Shaping a nanobody against the ribonuclease P protein component

The target, the ribonuclease P protein component of Prochlorococcus marinus: MVLPKHMRLKGHRCFDFIYKEGSRFYSSSMVLRVTDANKKPQVKGKQSKTRHSIKCAISISNKVSKKSVTRNKLRRLFHHHLSLRLSNMACDNEIWAFISLKPSCMKNPDSTLLKECDKLLTKAGITK

The starting nanobody: DVQLVESGGGSVQAGGSLRLSCAASGKISRIWRMGWFRQAPGKEREGVAAGIVRSGITYYADSVKGRFTVSLDNAENTVYLQMNSLKPEDTALYYCAADFLVADNPLDPSKYKYWGQGTQVTVSS

Co-folded model of the target and the binder:
């Protein structure tokens, strides 16, 4: 399952911004970076306005696994989970959320990884 | 935007208790976090306690842990600071603050856009 189009965080400048300006939340298996879209420099062709959405992305480097099939399985797992948790979320803010998996995530079962993800989302205030 | 009005300040003897209230109005559905800050004469404003509205998670400065409790009443759009076992060092002007987005350090005053007028707390020995 892939993220719905309206949830996809895209563009090199968006990722550069969230790496520089995002608030960081850590667990043993991943890092969650979160920012308000209104803090970024104005994007070409965009007008500043209030958005009621969450956009997200996940990064899984070769350091996590050299096997693309493994990385794609993890990506599908997290995309499905994030879609279930966040796609219908009413929010008066536009929030960008970016998850980076650490190599250590390979030591944990899928259920543990998703529980870690949920704890970070709650700590950031994205979910209850 | 957001208006914040504090109340409940006053004078109390060391060891006493006070409860501060902060009522929020305006675009309150956008508030992501609220916090309490204080500034003593000649000192920088510092974070005391903060809460994340959606999750209810709270944060405290080390100097107030176990003595102060922050709580949120979403039905009344109000945040409270219960201050117990007060010390003369707690004497300060106390401010309520709010912001529309999460921060790595919810006790950092530079991370808050909306501020109340402040309410004085004086603790005599």
């Amino acid at each position: 399952m892939v993220l719905p189009k309206h949830m996809r965080l895209k563009g090199h400048r968006c990722f550069d911004f969230i790496y520089k300006e995002g608030s960081r939340f850590y667990s043993s298996s991943m890092v969650l970076r979160v920012t308000d879209a209104n803090k970024k420099p104005q994007v070409k062709g965009k007008q500043s306005k209030t958005r009621h959405s969450i956009k997200c992305a996940i990064s899984i480097s070769n350091k996590v696994s050299k096997k693309s099939v493994t990385r794609n399985k993890l990506r599908r797992l997290f995309h499905h989970h994030l879609s279930l948790r966040l796609s219908n979320m009413a929010c008066d803010n536009e929030i960008w959320a970016f998850i980076s998996l650490k190599p250590s995530c390979m030591k944990n079962p899928d259920s543990t990884l998703l529980k870690e993800c949920d704890k970070l989302l709650t700590k950031a205030g994205i979910t209850k | 935007d957001v208006q914040l009005v504090e109340s409940g300040g006053g004078s109390v003897q060391a060891g006493g208790s006070l409860r501060l209230s902060c009522a929020a109005s305006g675009k309150i559905s956008r508030i992501w976090r609220m916090g309490w800050f204080r500034q003593a004469p000649g000192k920088e404003r510092e974070g005391v306690a903060a809460g994340i509205v959606r999750s209810g998670i709270t944060y405290y400065a080390d100097s107030v842990k176990g003595r102060f409790t922050v709580s949120l009443d979403n039905a009344e759009n109000t945040v409270y600071l219960q201050m117990n076992s007060l010390k003369p060092e707690d004497t300060a002007l106390y401010y309520c603050a709010a912001d529309f987005l999460v921060a790595d350090n919810p006790l950092d005053p530079s991370k808050y856009k909306y501020w109340g007028q402040g309410t004085q707390v004086t603790v005599s020995s």

The site combines target strands bearing Ser23, Phe25 and Val34 to Asp36, a loop around Asp92, and the stretch from Thr122 to Lys128, where a helix runs into the chain's tail. All structures and binding effects described here come from computation, and none has been measured in a laboratory. Residues are numbered sequentially along each chain, without an antibody numbering scheme. Each design is compared with the template, the best design so far, beginning with the starting nanobody.

What does I52L do in CDR2, where isoleucine only grazes target Lys123 and Gly125? It is predicted to weaken binding, so the template stands. The design cannot be placed reliably on the target, leaving no contacts to explain the result.

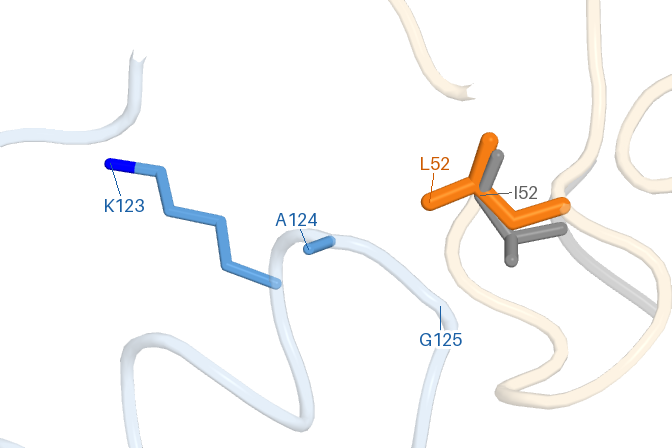
I52L near target Lys123, Ala124 and Gly125, with the old side chain gray, the new one orange and target residues blue. Dashes in these pictures mark polar contacts in a single prediction; a bond that most other predictions lack is treated as absent in the text.

How does R33M + V102P + D104E fare? Arg33 in CDR1 has no lasting target contact. In CDR3, Val102 hydrogen-bonds through its backbone to target Ser23 and rests against Phe25, Val34 and Ala124, while the binder's Asp104 skims target Ser23 and Arg24. The combination is predicted to strengthen binding greatly and becomes the template. Met33 makes no steady contact, and Pro102 keeps valine's contacts while adding packing against target Ser23. Glu104 lies against target Phe25, hydrogen-bonds to the Tyr26 backbone and forms a salt bridge with Lys123. Proline may stiffen the loop and glutamate reaches farther, but their contributions cannot be separated.

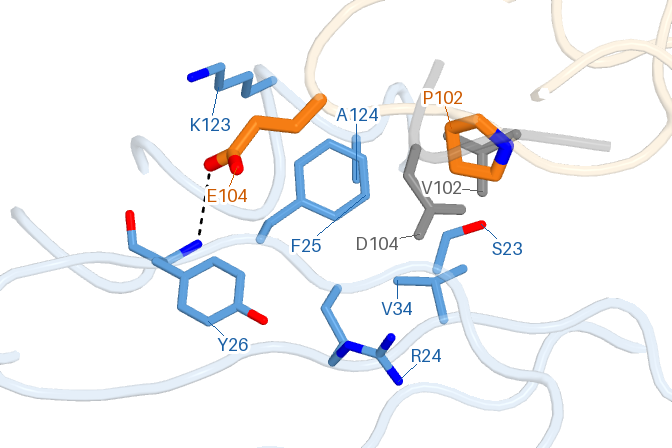
V102P and D104E among target Ser23, Phe25, Tyr26, Val34 and Lys123.

What follows from R30H + R54Y + E104W? The binder's Arg30 pairs with target Asp36 and bonds to the Asn38 backbone, its Arg54 leans on target Gly125, and its Glu104 has the contacts just described. Binding is predicted to weaken sharply, and the substitutions are dropped. No dependable pose emerges; losing two salt bridges while adding three rings may be too disruptive.

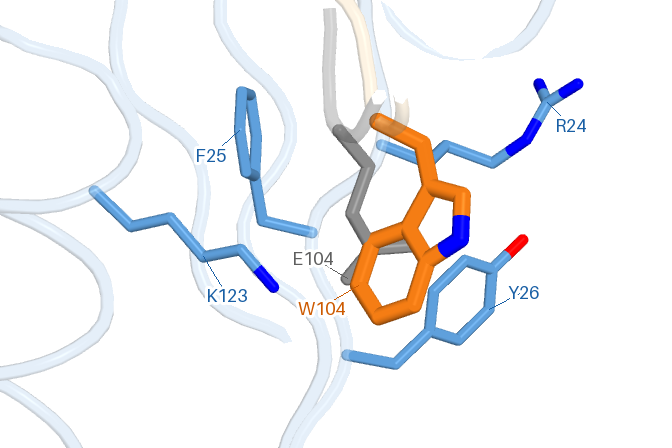
E104W, overlaid on the template's pose, beside target Phe25, Tyr26 and Lys123.

Does S55N matter, given that this CDR2 serine only brushes target Thr122, Gly125 and Thr127? It is predicted to boost binding and joins the template. Asn55 hydrogen-bonds to the backbones of target Thr122 and Thr127 and touches Lys128. Its amide probably spans the helix end and tail better than a short hydroxyl can.

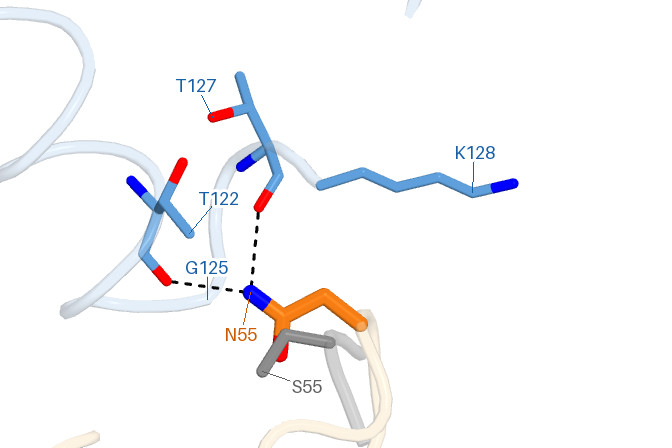
S55N with target Thr122, Gly125, Thr127 and Lys128.

What about I57H + E104W, where Ile57 in CDR2 sits against target Thr122 and Glu104 meets target Phe25 and the Tyr26 backbone? Predicted binding is essentially unchanged, and the template stays. His57 hardly reaches the target. Trp104 loses the bond to target Tyr26 but lies against Phe25 and Lys123, bonding to the latter through its own backbone. Gains and losses may cancel.

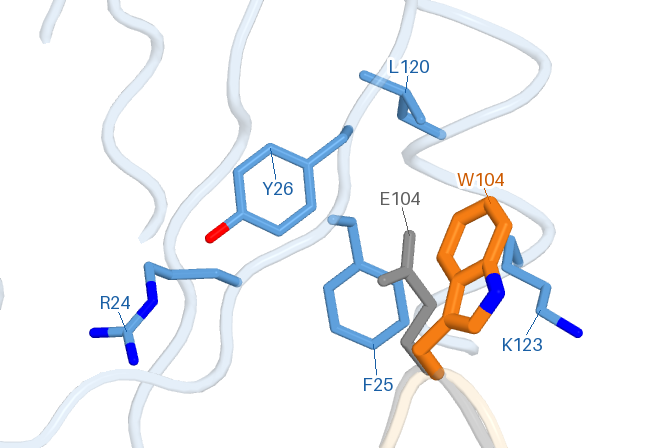
E104W near target Phe25, Tyr26, Leu120 and Lys123.

And E104M alone, which replaces the same glutamate beside target Phe25 and Tyr26? It is predicted to leave binding about level and is not adopted. Methionine nestles against target Phe25, Tyr26 and Lys123, so packing plausibly makes up for the missing hydrogen bond.

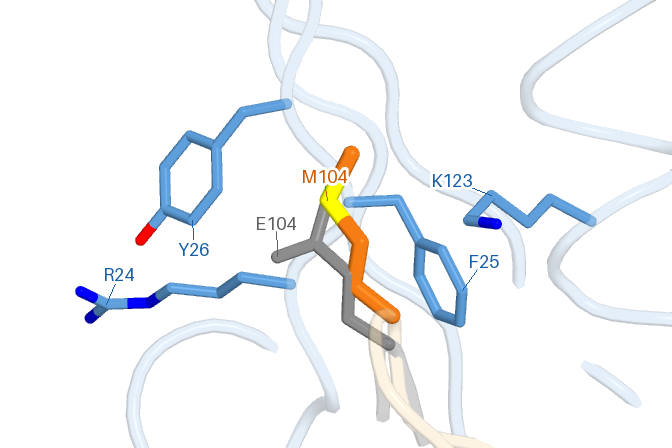
E104M beside target Arg24, Phe25, Tyr26 and Lys123.

What happens with I52L + V53T in CDR2, where Ile52 lightly touches target Ala124 and Gly125 and Val53 has no stable target contact? The pair is predicted to strengthen binding and is carried forward. Leu52 settles against target Gly125, while Thr53 still lacks a steady partner. Elsewhere, the binder's Trp32 gains packing against target Thr35 and Asp36, and its Arg54 trades a bond to the target's Ile126 backbone for a salt bridge with Asp36. Since I52L alone was unfavorable in the starting nanobody, the gain may depend on Thr53 or on the substitutions adopted in between.

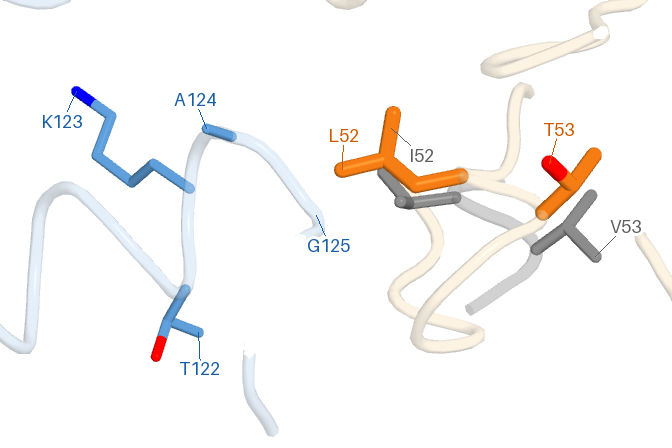
I52L + V53T beside target Thr122 through Gly125.

How does L101E play out, replacing a CDR3 leucine that rests on target Thr35? It is predicted to diminish binding severely and is set aside. Yet Glu101 hydrogen-bonds to target Ser23, Thr35 and the Asp36 backbone, and pairs with Lys39. Meanwhile, the binder's Arg54 loses its bridge to target Asp36. Stripping water from a carboxylate near that acidic residue may cost more than the new bonds return.

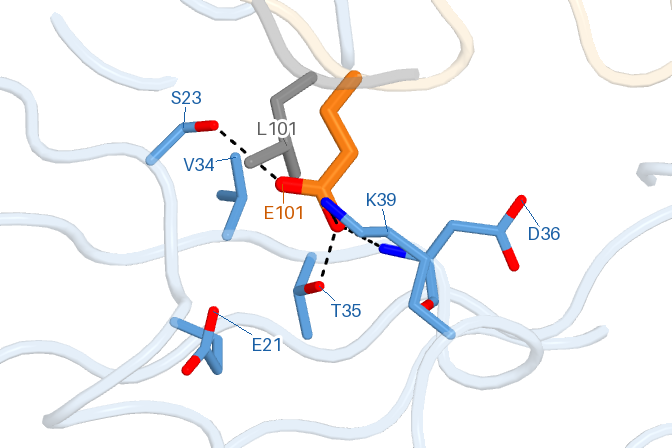
L101E among target Ser23, Thr35, Asp36 and Lys39.

What is the effect of E104N, with glutamate now contacting target Phe25 and Tyr26 and bridging to Lys123? Little change in binding is predicted, so Glu104 remains. Asparagine bonds to the target's Arg24 backbone and touches Phe25 and Lys123, suggesting that other contacts can replace the salt bridge.

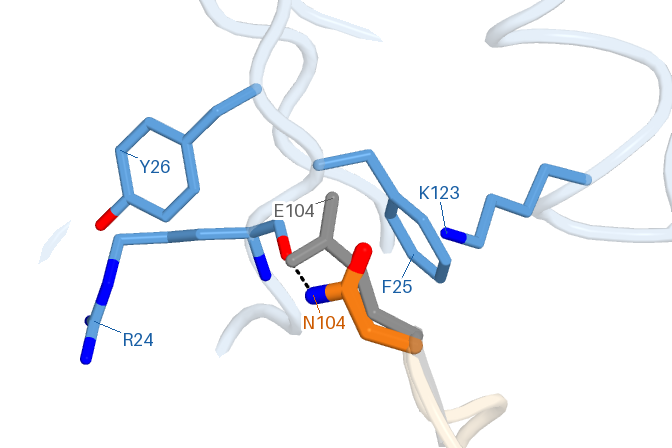
E104N with target Arg24, Phe25, Tyr26 and Lys123.

Where does W32I + R54M lead? Trp32 in CDR1 covers target Val34, Thr35, Asp36 and Ile95 and bonds to the Ala124 backbone, while the binder's Arg54 pairs with target Asp36. The design is predicted to weaken binding greatly, and the template holds. Ile32 merely skims target Asn93 and Ile95, and Met54 lies against target Cys91. Losing the broad indole ring and the charge pair is the likely cause, in unknown proportions.

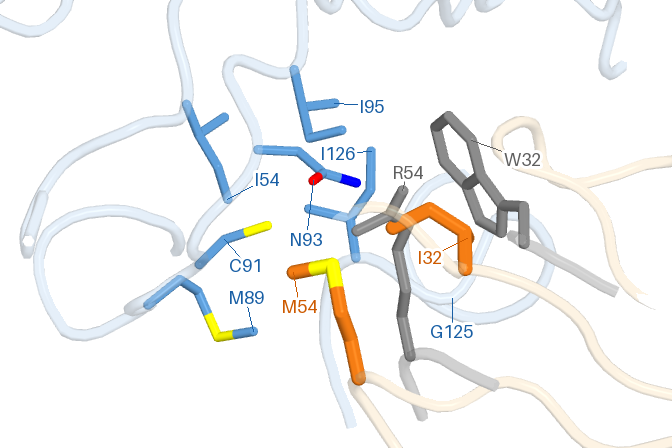
W32I + R54M near target Cys91, Asn93, Ile95 and Gly125.

What comes of S29N + L52Y? Ser29 in CDR1 touches target Asp92 and bonds to Asn93, and the binder's Leu52 meets target Gly125. Binding is predicted to diminish, so neither is kept. Asn29 loses serine's hydrogen bond. Tyr52 spreads over target Lys123 to Gly125 and bonds to the Lys123 backbone, but the binder's Arg54 loses its salt bridge, perhaps because the ring displaces CDR2.

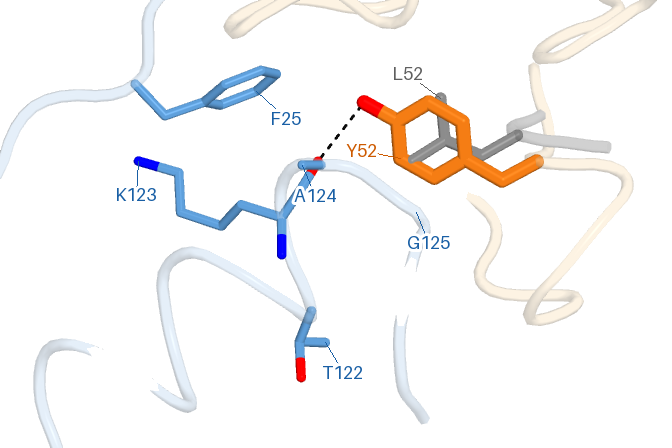
L52Y beside target Phe25 and Thr122 through Gly125.

What if W32H + P102S replaces both the tryptophan spanning target Val34 to Asp36, Ile95 and Ala124 and the proline against target Ser23, Phe25, Val34 and Ala124? This is predicted to weaken binding markedly and is discarded. No trustworthy pose results, possibly because both replacements offer this patch less nonpolar surface.

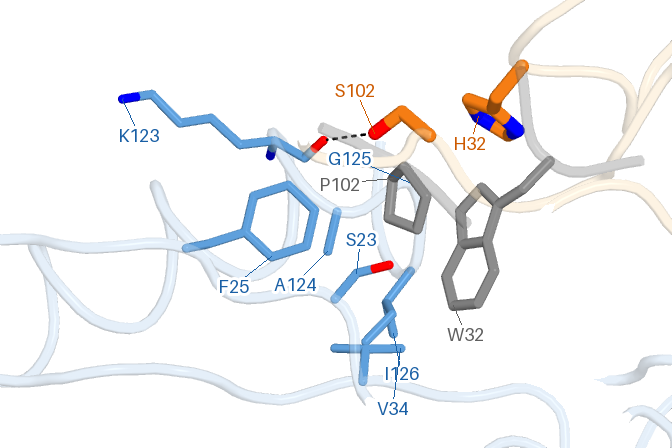
W32H + P102S with target Ser23, Phe25, Val34 and Ala124.

How does N55E affect the position that links the backbones of target Thr122 and Thr127? It is predicted to diminish binding steeply, so Asn55 stays. The pose is uncertain, but a likely reason is that glutamate cannot donate hydrogen bonds as an amide does, and its charge is poorly suited to the carbonyls at a helix end.

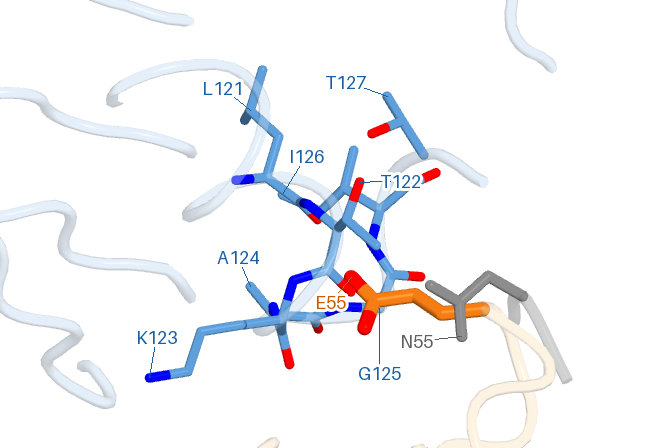
N55E, overlaid on the template's pose, along target Leu121 through Thr127.

What does N55S + P102V do, restoring starting residues where asparagine bonds to target Thr122 and Thr127 and proline sits by Ser23 and Phe25? Binding is predicted to weaken greatly, and the template is retained. Although no reliable pose is available, the result fits the earlier gains in designs that introduced Asn55 and Pro102.

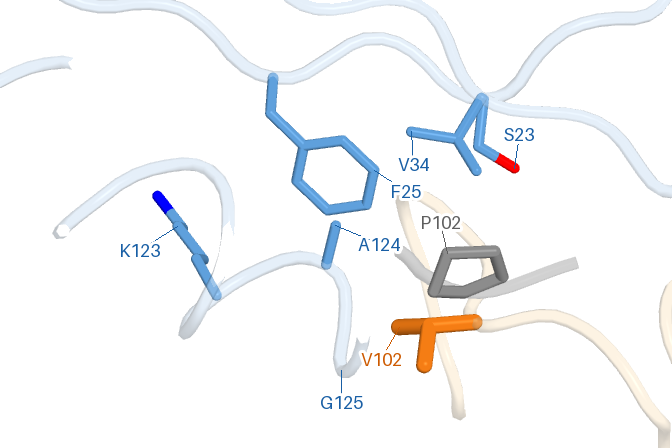
P102V near target Ser23, Phe25, Val34 and Ala124.

Does A103G make a difference, when this CDR3 alanine only grazes target Ser23 and Phe25? It is predicted to diminish binding strongly and is not kept. Glycine grazes the same residues, but the binder's Trp32 shifts toward target Ile126, losing Thr35, Asp36 and its bond to Ala124. A more flexible CDR3 may unsettle the neighboring loop's fit.

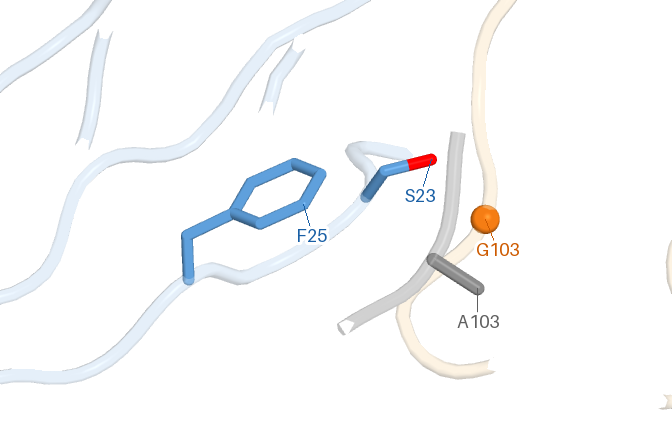
A103G beside target Ser23 and Phe25.

What about L52R, at the leucine lying against target Gly125? This substitution is predicted to weaken binding sharply, leaving the template as it is. Arg52 bonds to the target's Lys123 backbone and touches Lys123 and Ala124, yet the binder's Trp32 loses the same contacts as with A103G. As with tyrosine here, a larger side chain seems to gain local contacts at its neighbors' expense.

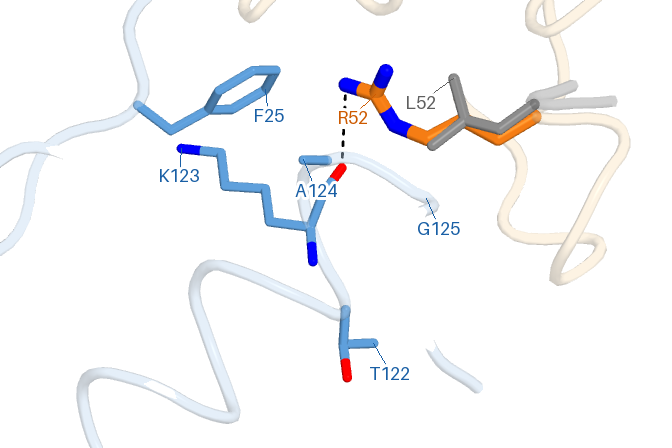
L52R near target Phe25 and Thr122 through Gly125.

How does S29T + N55V + E104M fare? Ser29 contacts target Asp92 and Asn93, Asn55 bonds to target Thr122 and Thr127, and Glu104 engages target Phe25, Tyr26 and Lys123. Together the substitutions are predicted to diminish binding greatly, and none is adopted. The design has no dependable pose. Because E104M alone was neutral on an earlier template, suspicion falls on valine's inability to form side-chain hydrogen bonds, though S29T may contribute.

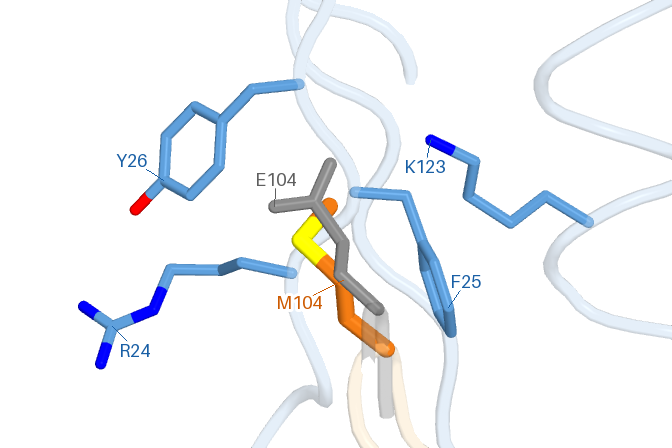
E104M with target Arg24, Phe25, Tyr26 and Lys123.

The best design overall carries R33M + I52L + V53T + S55N + V102P + D104E. Its interface is modelled with confidence, and it is predicted to bind far more strongly than the starting nanobody.

Its sequence: DVQLVESGGGSVQAGGSLRLSCAASGKISRIWMMGWFRQAPGKEREGVAAGLTRNGITYYADSVKGRFTVSLDNAENTVYLQMNSLKPEDTALYYCAADFLPAENPLDPSKYKYWGQGTQVTVSS

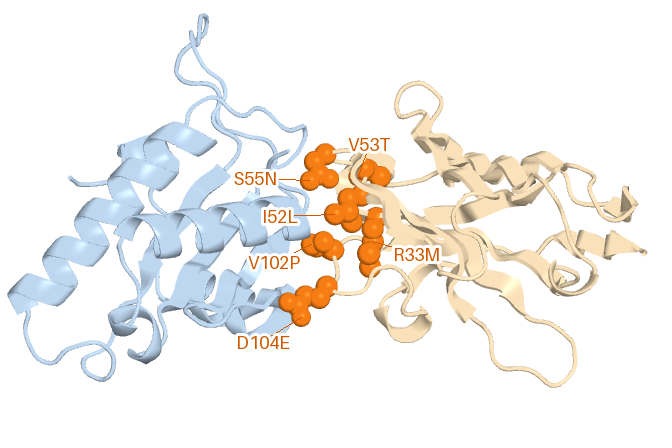
The whole final complex, with the target pale blue, the binder pale orange and side chains that differ from the start as orange spheres.

For this target, the predictions favor a binder with a broad aromatic Trp32 reaching from the target's Val34 strand to Ala124, a compact Pro102 against target Phe25 and Val34, and a neutral amide at position 55 bonding to the backbones of target Thr122 and Thr127. Around these, the favored binder sets Arg30 and Arg54 against target Asp36 and a small Ser29 by target Asn93. Of these positions, only 55 is tested on its own. The binder's position 104 is forgiving: glutamate, methionine and asparagine all touch target Phe25, with similar predicted binding.

The predictions also favor leucine at binder position 52, accompanied by Thr53, along with leucine at 101 and alanine at 103. They argue against glutamate at 55 or 101, glycine at 103 and bulky residues at 52, where extra contacts come with losses at the binder's Trp32 or Arg54.